# An antibody Fv against a Pseudomonas DUF1654 domain-containing protein

Target sequence: MRTSPSFSTTPPHTYERIGHRLRDLVSAPKAQRLQCVTVRRLKEEDPADWRRVINEIAGTAGVKVEDLGNEAYRIAWSDYCDY

Starting Fv: VH: QVQLPESGPRLVKPSETLSLTCSVSGESVGSSGVLWTWIRQHPGKGLEWIGNIIYNGRTYYSPSLKTRLTISIDTSKNQFYLRLNSATAADTAVYYCARFRIPDKEALDDDEDINVWGQGTTVTVSS VL: DIVMTQSPLSLPVTPGEPASISCRSSQSVLDSNGNSDLDWYLQKPGQSPQLLIYLASKRYSGVPDRFSGSGSGTYFTLKISRVEAEDVGVYYCMQDLRSPPTFGQGTKVEIK

In silico complex, binder last:
């Protein structure tokens, strides 16, 4: 008989949680067909960590980030990175 | 508000090309974040996804149709098009264009126009 | 292709009573964020399909609160708490987690 850890998950650093969430959104099949996704900061996500993740994504080669206002961004990527 | 009327010939002869136009108003077809989509509904049957195109011209096609299918986009006319070569009676259907996007479940009013369909146009493939 | 199977295919209803439609997918439509990419549409007679529910349970803007969606993964339910005459038509579920997007066969709801 095995009990899983049932009390709150050890709070991951909000920065890492944001990164994982956005990676999953980008990798979704519909987002891949669209070659973009719109993302928005969740209320529980730290604003400084949010901006840090967005800045790191914007610095990634082949990726464009557009500020839509209200803490929302459109992340778009190119399928010709294979030059 | 976004509207997507379909237009084109109602009757197509077997072996000829079925060609349709979706005329979009209320939004540019050059907008990112949108799948400009064709769907059809066969008589007395359900709905079948045909394919989509995005602002930069990239397409995704139904595997069953892709050898006969071309979808194209013209941002200057704010239109996108369906061409289905070598038509047969099995292509008789009501054809819809549609605007699909990924909703942001965390946004207060992000569900505007997320899956809007045109009124549909009937195409019959017959001698 | 993910096969979407609706039940029942025909649903005669009495106005004022509840109705329930199920949709089952041949593979999970649960994404890695915990959302199920499952839509419900109503096609009223002579009209194009219109969105009722998205992400399995989110009611589209302007849809009456008598409509609700539930379920996750492979089994989904659309409920109408009190059917009205204007609710007649064919209801479709659709998945777009995996390409190609696919629809259920439809459930025809009509007043008996």

The site combined a helical stretch of the target, including Arg21, Leu25, Pro29, Lys30, Arg33 and Leu34, with strands carrying Cys36 to Arg40 and Arg74. Gln35 lay in a loop between helix and strand. Binder residues are prefixed H: (heavy) or L: (light) and numbered sequentially along each chain; unprefixed residues belong to the target.

All structures and binding outcomes here were computed, with no measurements behind them. Each step was built on and compared with the baseline, the best design up to then. The starting Fv had no reliable docked position.

## The basic rim of the site

Step 1 combined H:Gly33 to Glu, H:Tyr60 to Met and L:Leu97 to Lys. Modelled in complex with the target, the variant was seemingly a stronger binder, and it became the baseline. H:Glu33, in CDR-H1, lay against Cys36 and formed a salt bridge with Arg74. H:Met60, in CDR-H2, rested on Arg33, while L:Lys97, in CDR-L3, only grazed Pro29. The new charge pair was a plausible contributor, though no mutation was tested alone.

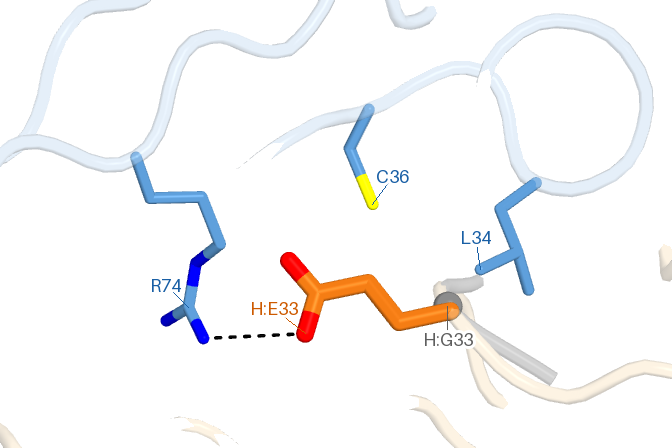
H:Gly33 to Glu near Leu34, Cys36 and Arg74, with the old residue gray, the new one orange and the target blue. Each close-up shows one of several predicted models, with close polar atoms joined by dashes; the discussion ignores those that don't recur across predictions.

Step 2 changed L:Ser32 to Asp and L:Asn33 to Asp in CDR-L1. Predicted affinity declined sharply, and the baseline stayed. Both original residues had hydrogen-bonded to Arg21 and touched Leu25, and L:Asn33 had also bonded to the backbone of Thr38 and Arg40. The variant had no dependable pose. Aspartate lacks asparagine's donor group, and adjacent negative charges may have sat poorly against Leu25.

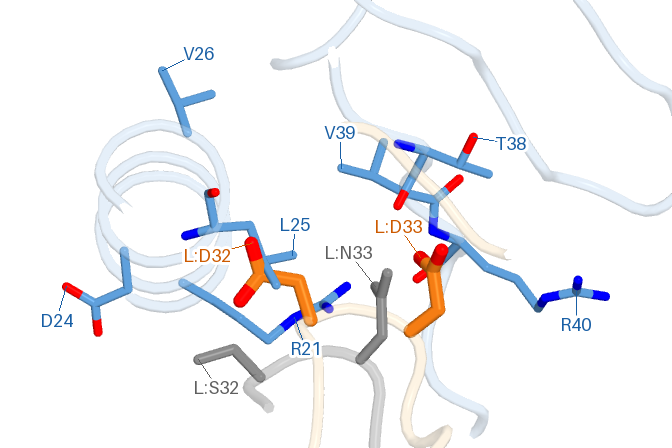
L:Ser32 to Asp and L:Asn33 to Asp, overlaid near Arg21, Leu25, Thr38 and Arg40.

In step 3, adding H:Glu106 to Ile and L:Asn33 to Ser was expected to make binding much weaker, so neither was kept. Docking became uncertain. Isoleucine could not replace the salt bridge from H:Glu106, in CDR-H3, to Arg40, and serine was probably too short to reproduce the asparagine's hydrogen bonds.

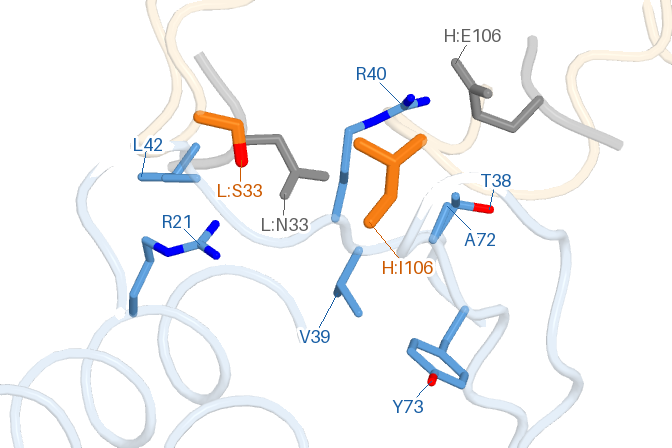
H:Glu106 to Ile and L:Asn33 to Ser, overlaid near Arg21, Thr38 and Arg40.

Step 4 made H:Glu106 to Ala, L:Asp96 to Gln and L:Pro101 to Tyr. The modelled variant appeared a far weaker binder and was dropped. It could not be placed with confidence. The mutations removed the charges that had paired H:Glu106 with Arg40 and L:Asp96 with Lys30 and Arg33, a likely cost on this basic surface. L:Pro101 had only brushed Arg33.

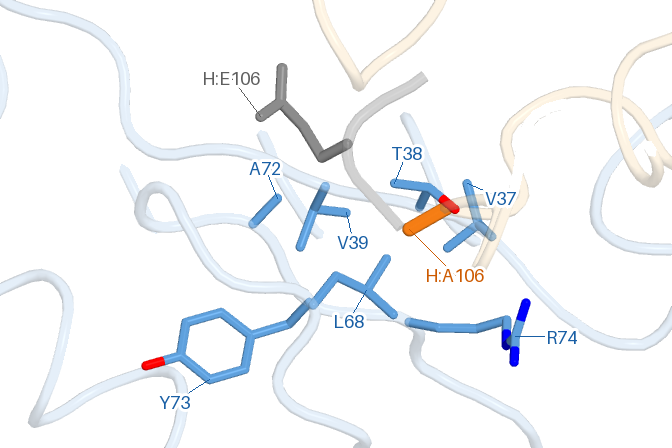
H:Glu106 to Ala, overlaid near Val37, Thr38, Leu68 and Arg74.

## The heavy chain around Leu34 and Cys36

Step 5 introduced H:Met60 to Phe and H:Ile102 to Leu. Computed affinity improved greatly, and both entered the baseline. H:Phe60 kept the contact with Arg33, offering a flat ring of the kind that suits arginine. In CDR-H3, H:Ile102 had touched Lys30 and Leu34, whereas H:Leu102 nestled against Leu34, Cys36, Val37 and Arg74. Leucine branches farther from the backbone and may have fitted this largely nonpolar patch better.

The pose also shifted. H:Ile54 now leaned on Gln35 and H:Asn56 hydrogen-bonded to it. H:Arg58 lost its bond to the Gln32 backbone, and H:Asp104 lost its bond to Thr38 and its salt bridge with Arg74. The gain could not be assigned to either mutation alone.

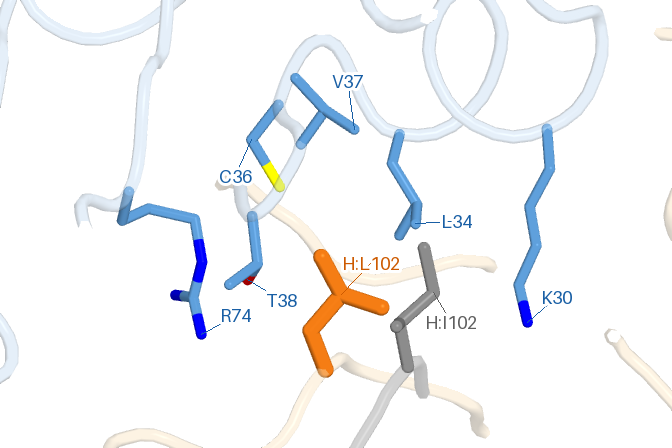
H:Ile102 to Leu among Lys30, Leu34, Cys36, Val37 and Arg74.

In step 6, H:Glu33 to Leu, H:Leu102 to Arg and L:Asp37 to Lys were predicted to weaken binding severely, and were discarded. No convincing complex emerged. The acid paired with Arg74 was gone, a charge replaced the leucine on the nonpolar patch, and the CDR-L1 partner of Lys30 turned positive. Repulsion from the basic site was a likely factor.

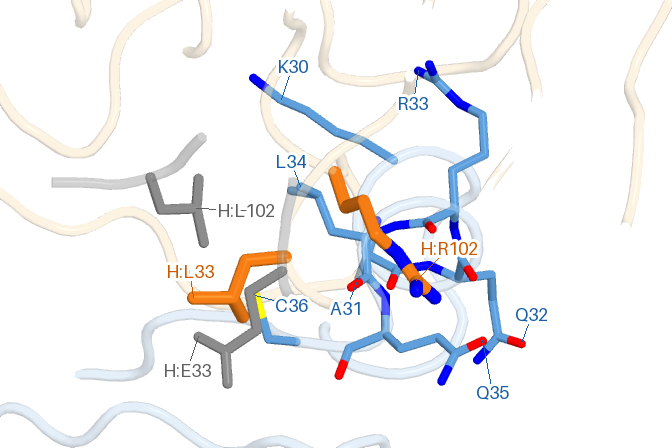
H:Glu33 to Leu and H:Leu102 to Arg, overlaid near Lys30, Arg33, Leu34 and Cys36.

Step 7 tried H:Glu33 to Ile with H:Phe60 to Glu. In the model this seemed a much poorer binder, leaving the baseline unchanged. The pose was unresolved. Isoleucine could not form the Arg74 salt bridge, and any attraction between H:Glu60 and Arg33 apparently failed to offset the loss of that bridge and of the ring.

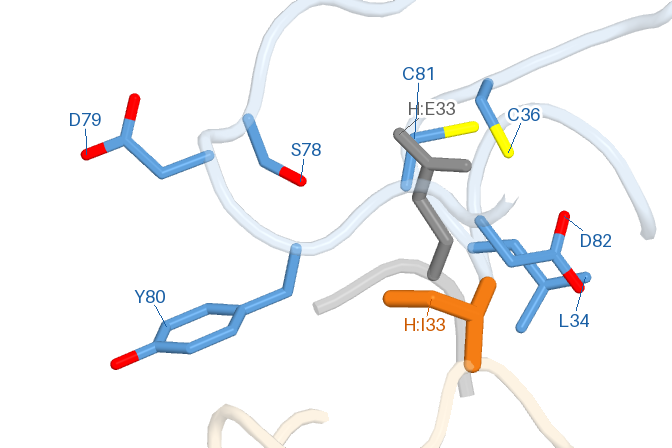
H:Glu33 to Ile near Leu34, Cys36 and Ser78.

Step 8 reverted H:Glu33 to Gly and H:Phe60 to Tyr, and changed L:Lys97 to Ser. Predicted affinity fell steeply, and the variant was set aside. H:Tyr60 still lay on Arg33 and L:Ser97 still grazed Pro29, but H:Gly33 scarcely reached Leu34 and Cys36 and made no bridge to Arg74. As the pose shifted, H:Leu102 left Cys36 and Arg74, and L:Asp31 left Leu25. New contacts, including a bridge from L:Asp96 to Lys30, did not compensate. The glutamate's removal seemed the likeliest cause.

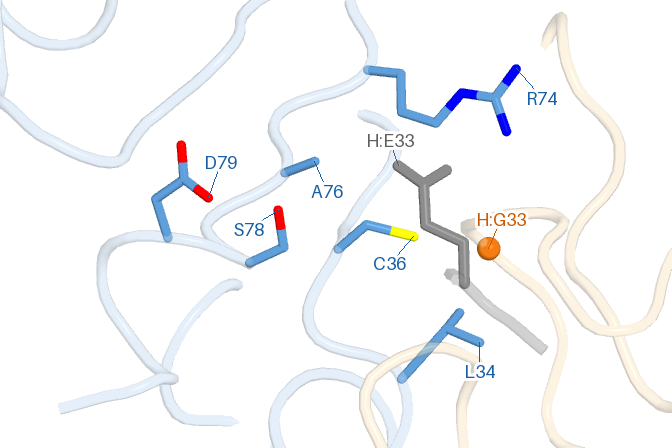
H:Glu33 to Gly near Leu34, Cys36 and Arg74.

## The target helix and Gln35

In step 9, adding H:Ile54 to Thr, L:Ser32 to Trp and L:Asp96 to Phe was expected to loosen binding greatly, and none was retained. The variant found no reliable position. Threonine offered less nonpolar surface to Gln35, tryptophan may have crowded Arg21, and phenylalanine removed the acid that had rested on Lys30 and bridged to Arg33.

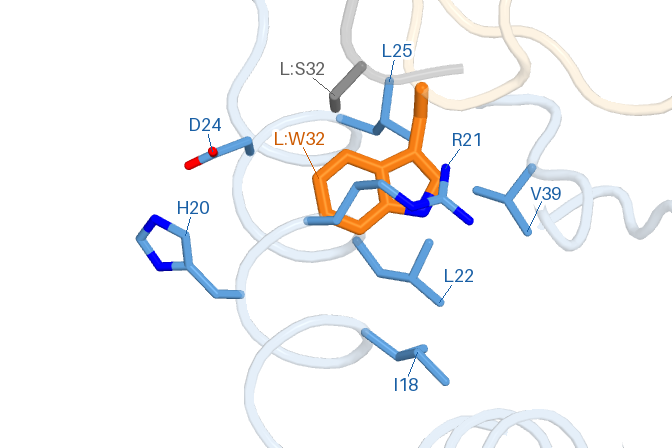
L:Ser32 to Trp, overlaid near Arg21, Asp24 and Leu25.

Step 10 paired H:Tyr55 to Val with L:Asn35 to Arg. The computed variant looked a far weaker binder and was not carried forward. Its pose was uncertain, although H:Tyr55 had only skimmed Gln35 and Ser78, and L:Asn35 had made no consistent contact. The contacts did not explain this result; added positive charge or altered loop shape were possibilities.

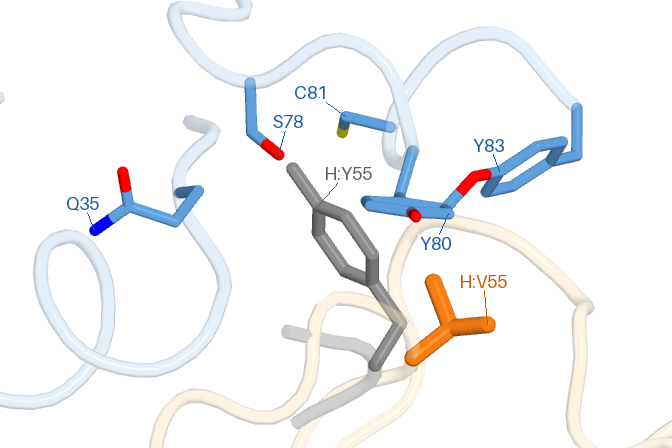
H:Tyr55 to Val near Gln35, Ser78 and Tyr80.

Step 11 combined H:Leu102 to Phe, L:Ser32 to Ile and L:Asp96 to Leu. Modelled affinity dropped heavily, so the baseline stood. No trustworthy pose remained. The Arg33 bridge again lost its acid, while the larger side chains may have fitted poorly beside Leu34 and Cys36 in the heavy chain's case and Arg21 in the light chain's.

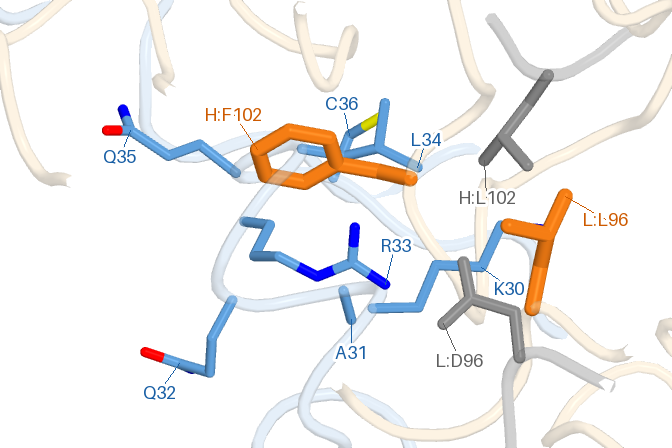
H:Leu102 to Phe and L:Asp96 to Leu, overlaid near Lys30, Arg33, Leu34 and Cys36.

In step 12, H:Ala107 to Ser, L:Ser32 to Ala and L:Ser99 to Tyr were predicted to make binding tighter, and all joined the baseline. L:Ala32 kept the backbone hydrogen bond to Arg21 and packed against Leu25 instead of Arg21, suggesting the serine hydroxyl was dispensable. L:Ser99 had only brushed Pro29, but L:Tyr99 covered Pro29 and Arg33, both good partners for an aromatic ring. H:Ala107 and its replacement made no lasting contact. The light-chain mutations were thus the more plausible contributors.

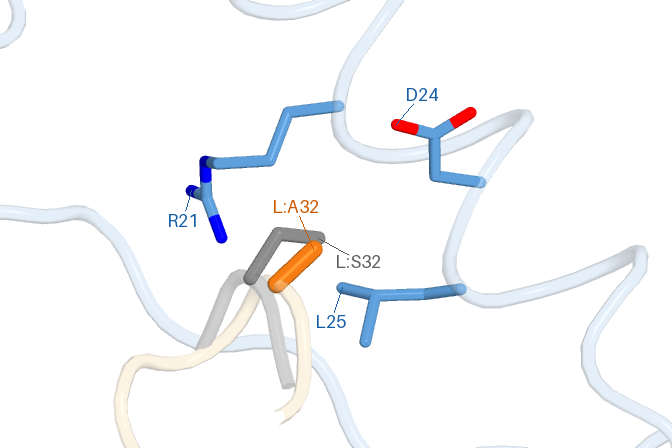
L:Ser32 to Ala beside Arg21, Asp24 and Leu25.

## CDR-H3 and the light-chain loops

Step 13 made H:Phe100 to Pro and H:Glu106 to Ala. The modelled variant was seemingly a much weaker binder and was rejected. The light touch on Leu34 and the salt bridge with Arg40 both disappeared. H:Leu102 also left Cys36 and Val37, and H:Ile54 left Gln35, although H:Tyr55 gained a bond to the Asp79 backbone. Proline may have reshaped CDR-H3, compounding the lost charge.

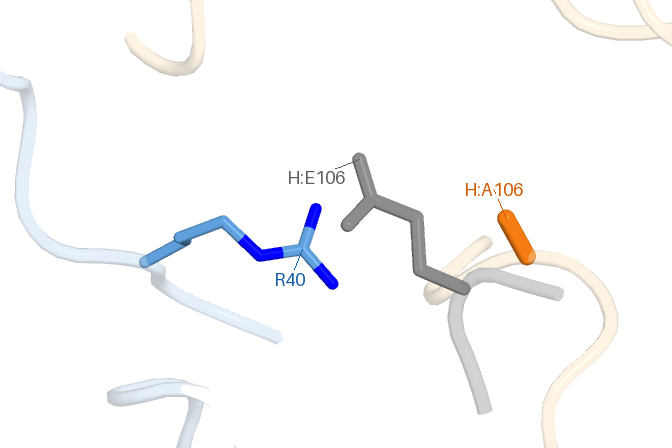
H:Glu106 to Ala near Arg40.

Step 14 introduced H:Leu35 to Thr, L:Asp37 to Tyr and L:Tyr99 to Gln. Predicted affinity declined markedly, and the baseline was kept. Docking was inconclusive. Polar side chains had replaced the leucine on Arg33 and Leu34 and the ring on Pro29 and Arg33, and Lys30 had lost its salt-bridge partner. Any of these could have mattered.

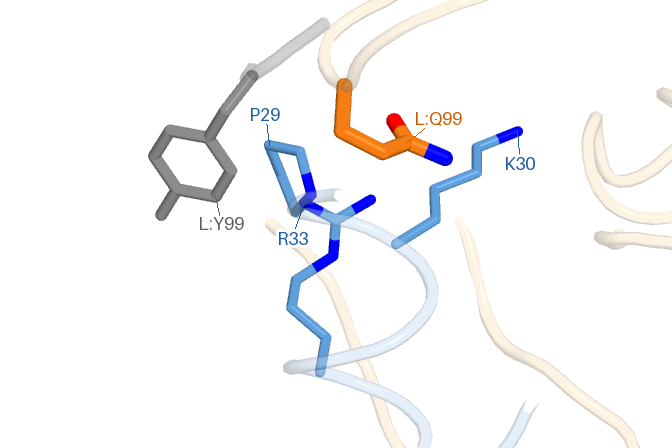
L:Tyr99 to Gln near Pro29, Lys30 and Arg33.

In step 15, adding H:Pro103 to Ala and L:Tyr60 to Phe was expected to make binding weaker, and neither was adopted. H:Ala103 lost the proline's backbone hydrogen bond to Arg74, while H:Asp104 picked up Thr38 and H:Glu106 picked up Ala72. L:Tyr60, in CDR-L2, had no steady contact, nor did its replacement. Proline's rigidity may have held its carbonyl in position.

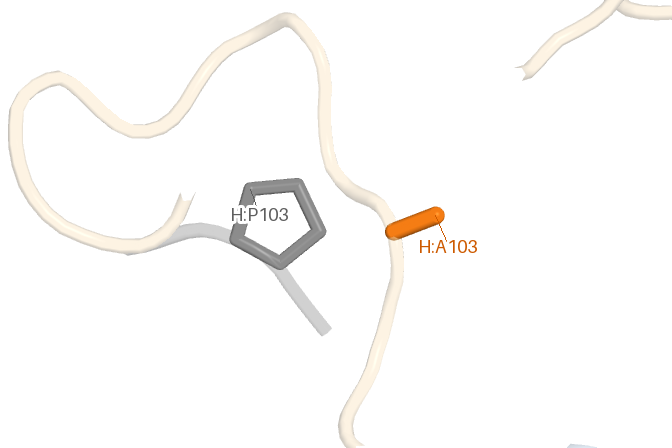
H:Pro103 to Ala, with no target residue near enough to be drawn.

Step 16 combined H:Asp104 to Met, L:Ala32 to Trp and L:Asp96 to Trp. Modelled with the target, the variant appeared a far poorer binder and was dropped. It docked differently. L:Trp32 lay on Asp24 and Ser27 instead of Arg21 and Leu25, and L:Trp96 touched Arg33 without the salt bridge or the Lys30 contact. H:Met104 lost the aspartate's faint contacts with Leu68 and Arg74. The bulky rings probably did not fit the earlier arrangement.

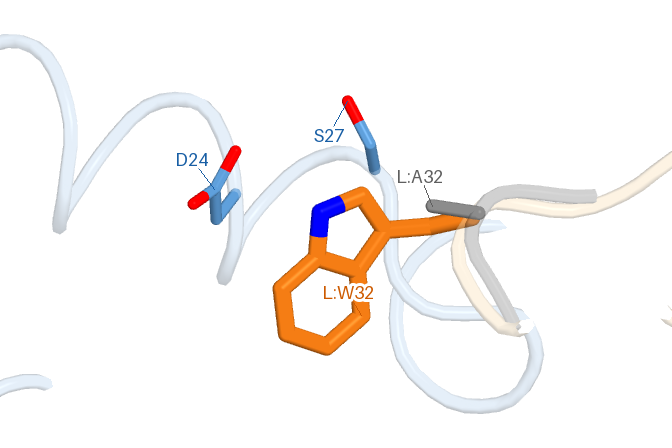
L:Ala32 to Trp beside Asp24 and Ser27.

Step 17 made H:Tyr55 to Asn, L:Asn33 to His and L:Tyr99 to Ile. Computed affinity fell sharply, and the baseline held. The pose could not be settled. Histidine may have missed the asparagine's bonds to Arg21 and the Thr38 backbone, and isoleucine offered no flat face to Pro29 and Arg33. H:Tyr55 had only grazed Gln35.

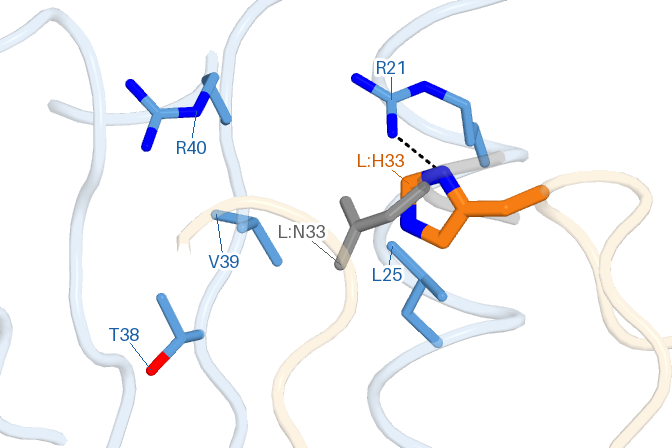
L:Asn33 to His near Arg21, Leu25 and Thr38.

## The whole interface

The best design came from step 12. It carried H:Glu33, H:Phe60, H:Leu102, H:Ser107, L:Ala32, L:Lys97 and L:Tyr99, had a confidently modelled interface, and was predicted to bind far better than the start.

Final Fv: VH: QVQLPESGPRLVKPSETLSLTCSVSGESVGSSEVLWTWIRQHPGKGLEWIGNIIYNGRTFYSPSLKTRLTISIDTSKNQFYLRLNSATAADTAVYYCARFRLPDKESLDDDEDINVWGQGTTVTVSS VL: DIVMTQSPLSLPVTPGEPASISCRSSQSVLDANGNSDLDWYLQKPGQSPQLLIYLASKRYSGVPDRFSGSGSGTYFTLKISRVEAEDVGVYYCMQDKRYPPTFGQGTKVEIK

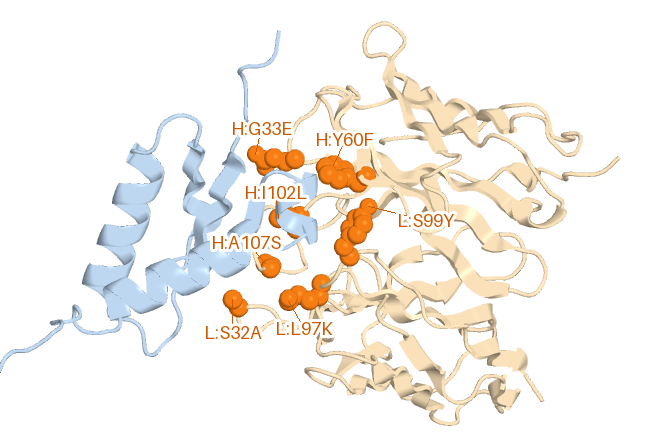
The final complex, with the target pale blue, the binder pale orange and the side chains that differ from the start as orange spheres.

Because mutations always came in groups, preferences at single positions remained inferences. The predictions favored acids facing the target's basic residues: H:Glu33 at Arg74, H:Glu106 at Arg40, L:Asp37 at Lys30 and L:Asp96 at Arg33. Between these, they favored medium-sized nonpolar side chains, with H:Leu102 on Leu34, Cys36 and Val37, and H:Leu35 on Arg33 and Leu34. Aromatic rings suited Arg33 (H:Phe60 and L:Tyr99) and Pro29 (L:Tyr99).

At the edges, the models preferred a small L:Ala32 beside Arg21 and Leu25, L:Asn33 bonding to Arg21 and the Thr38 backbone, and H:Pro103 presenting its backbone to Arg74. H:Ile54 and H:Asn56 held Gln35, and H:Asn52 bonded to Arg33. The predictions argued against removing the paired acids, adding positive charge near Lys30 or the nonpolar patch, replacing L:Asn33, and putting bulky side chains in place of L:Ala32, L:Asp96 or H:Leu102.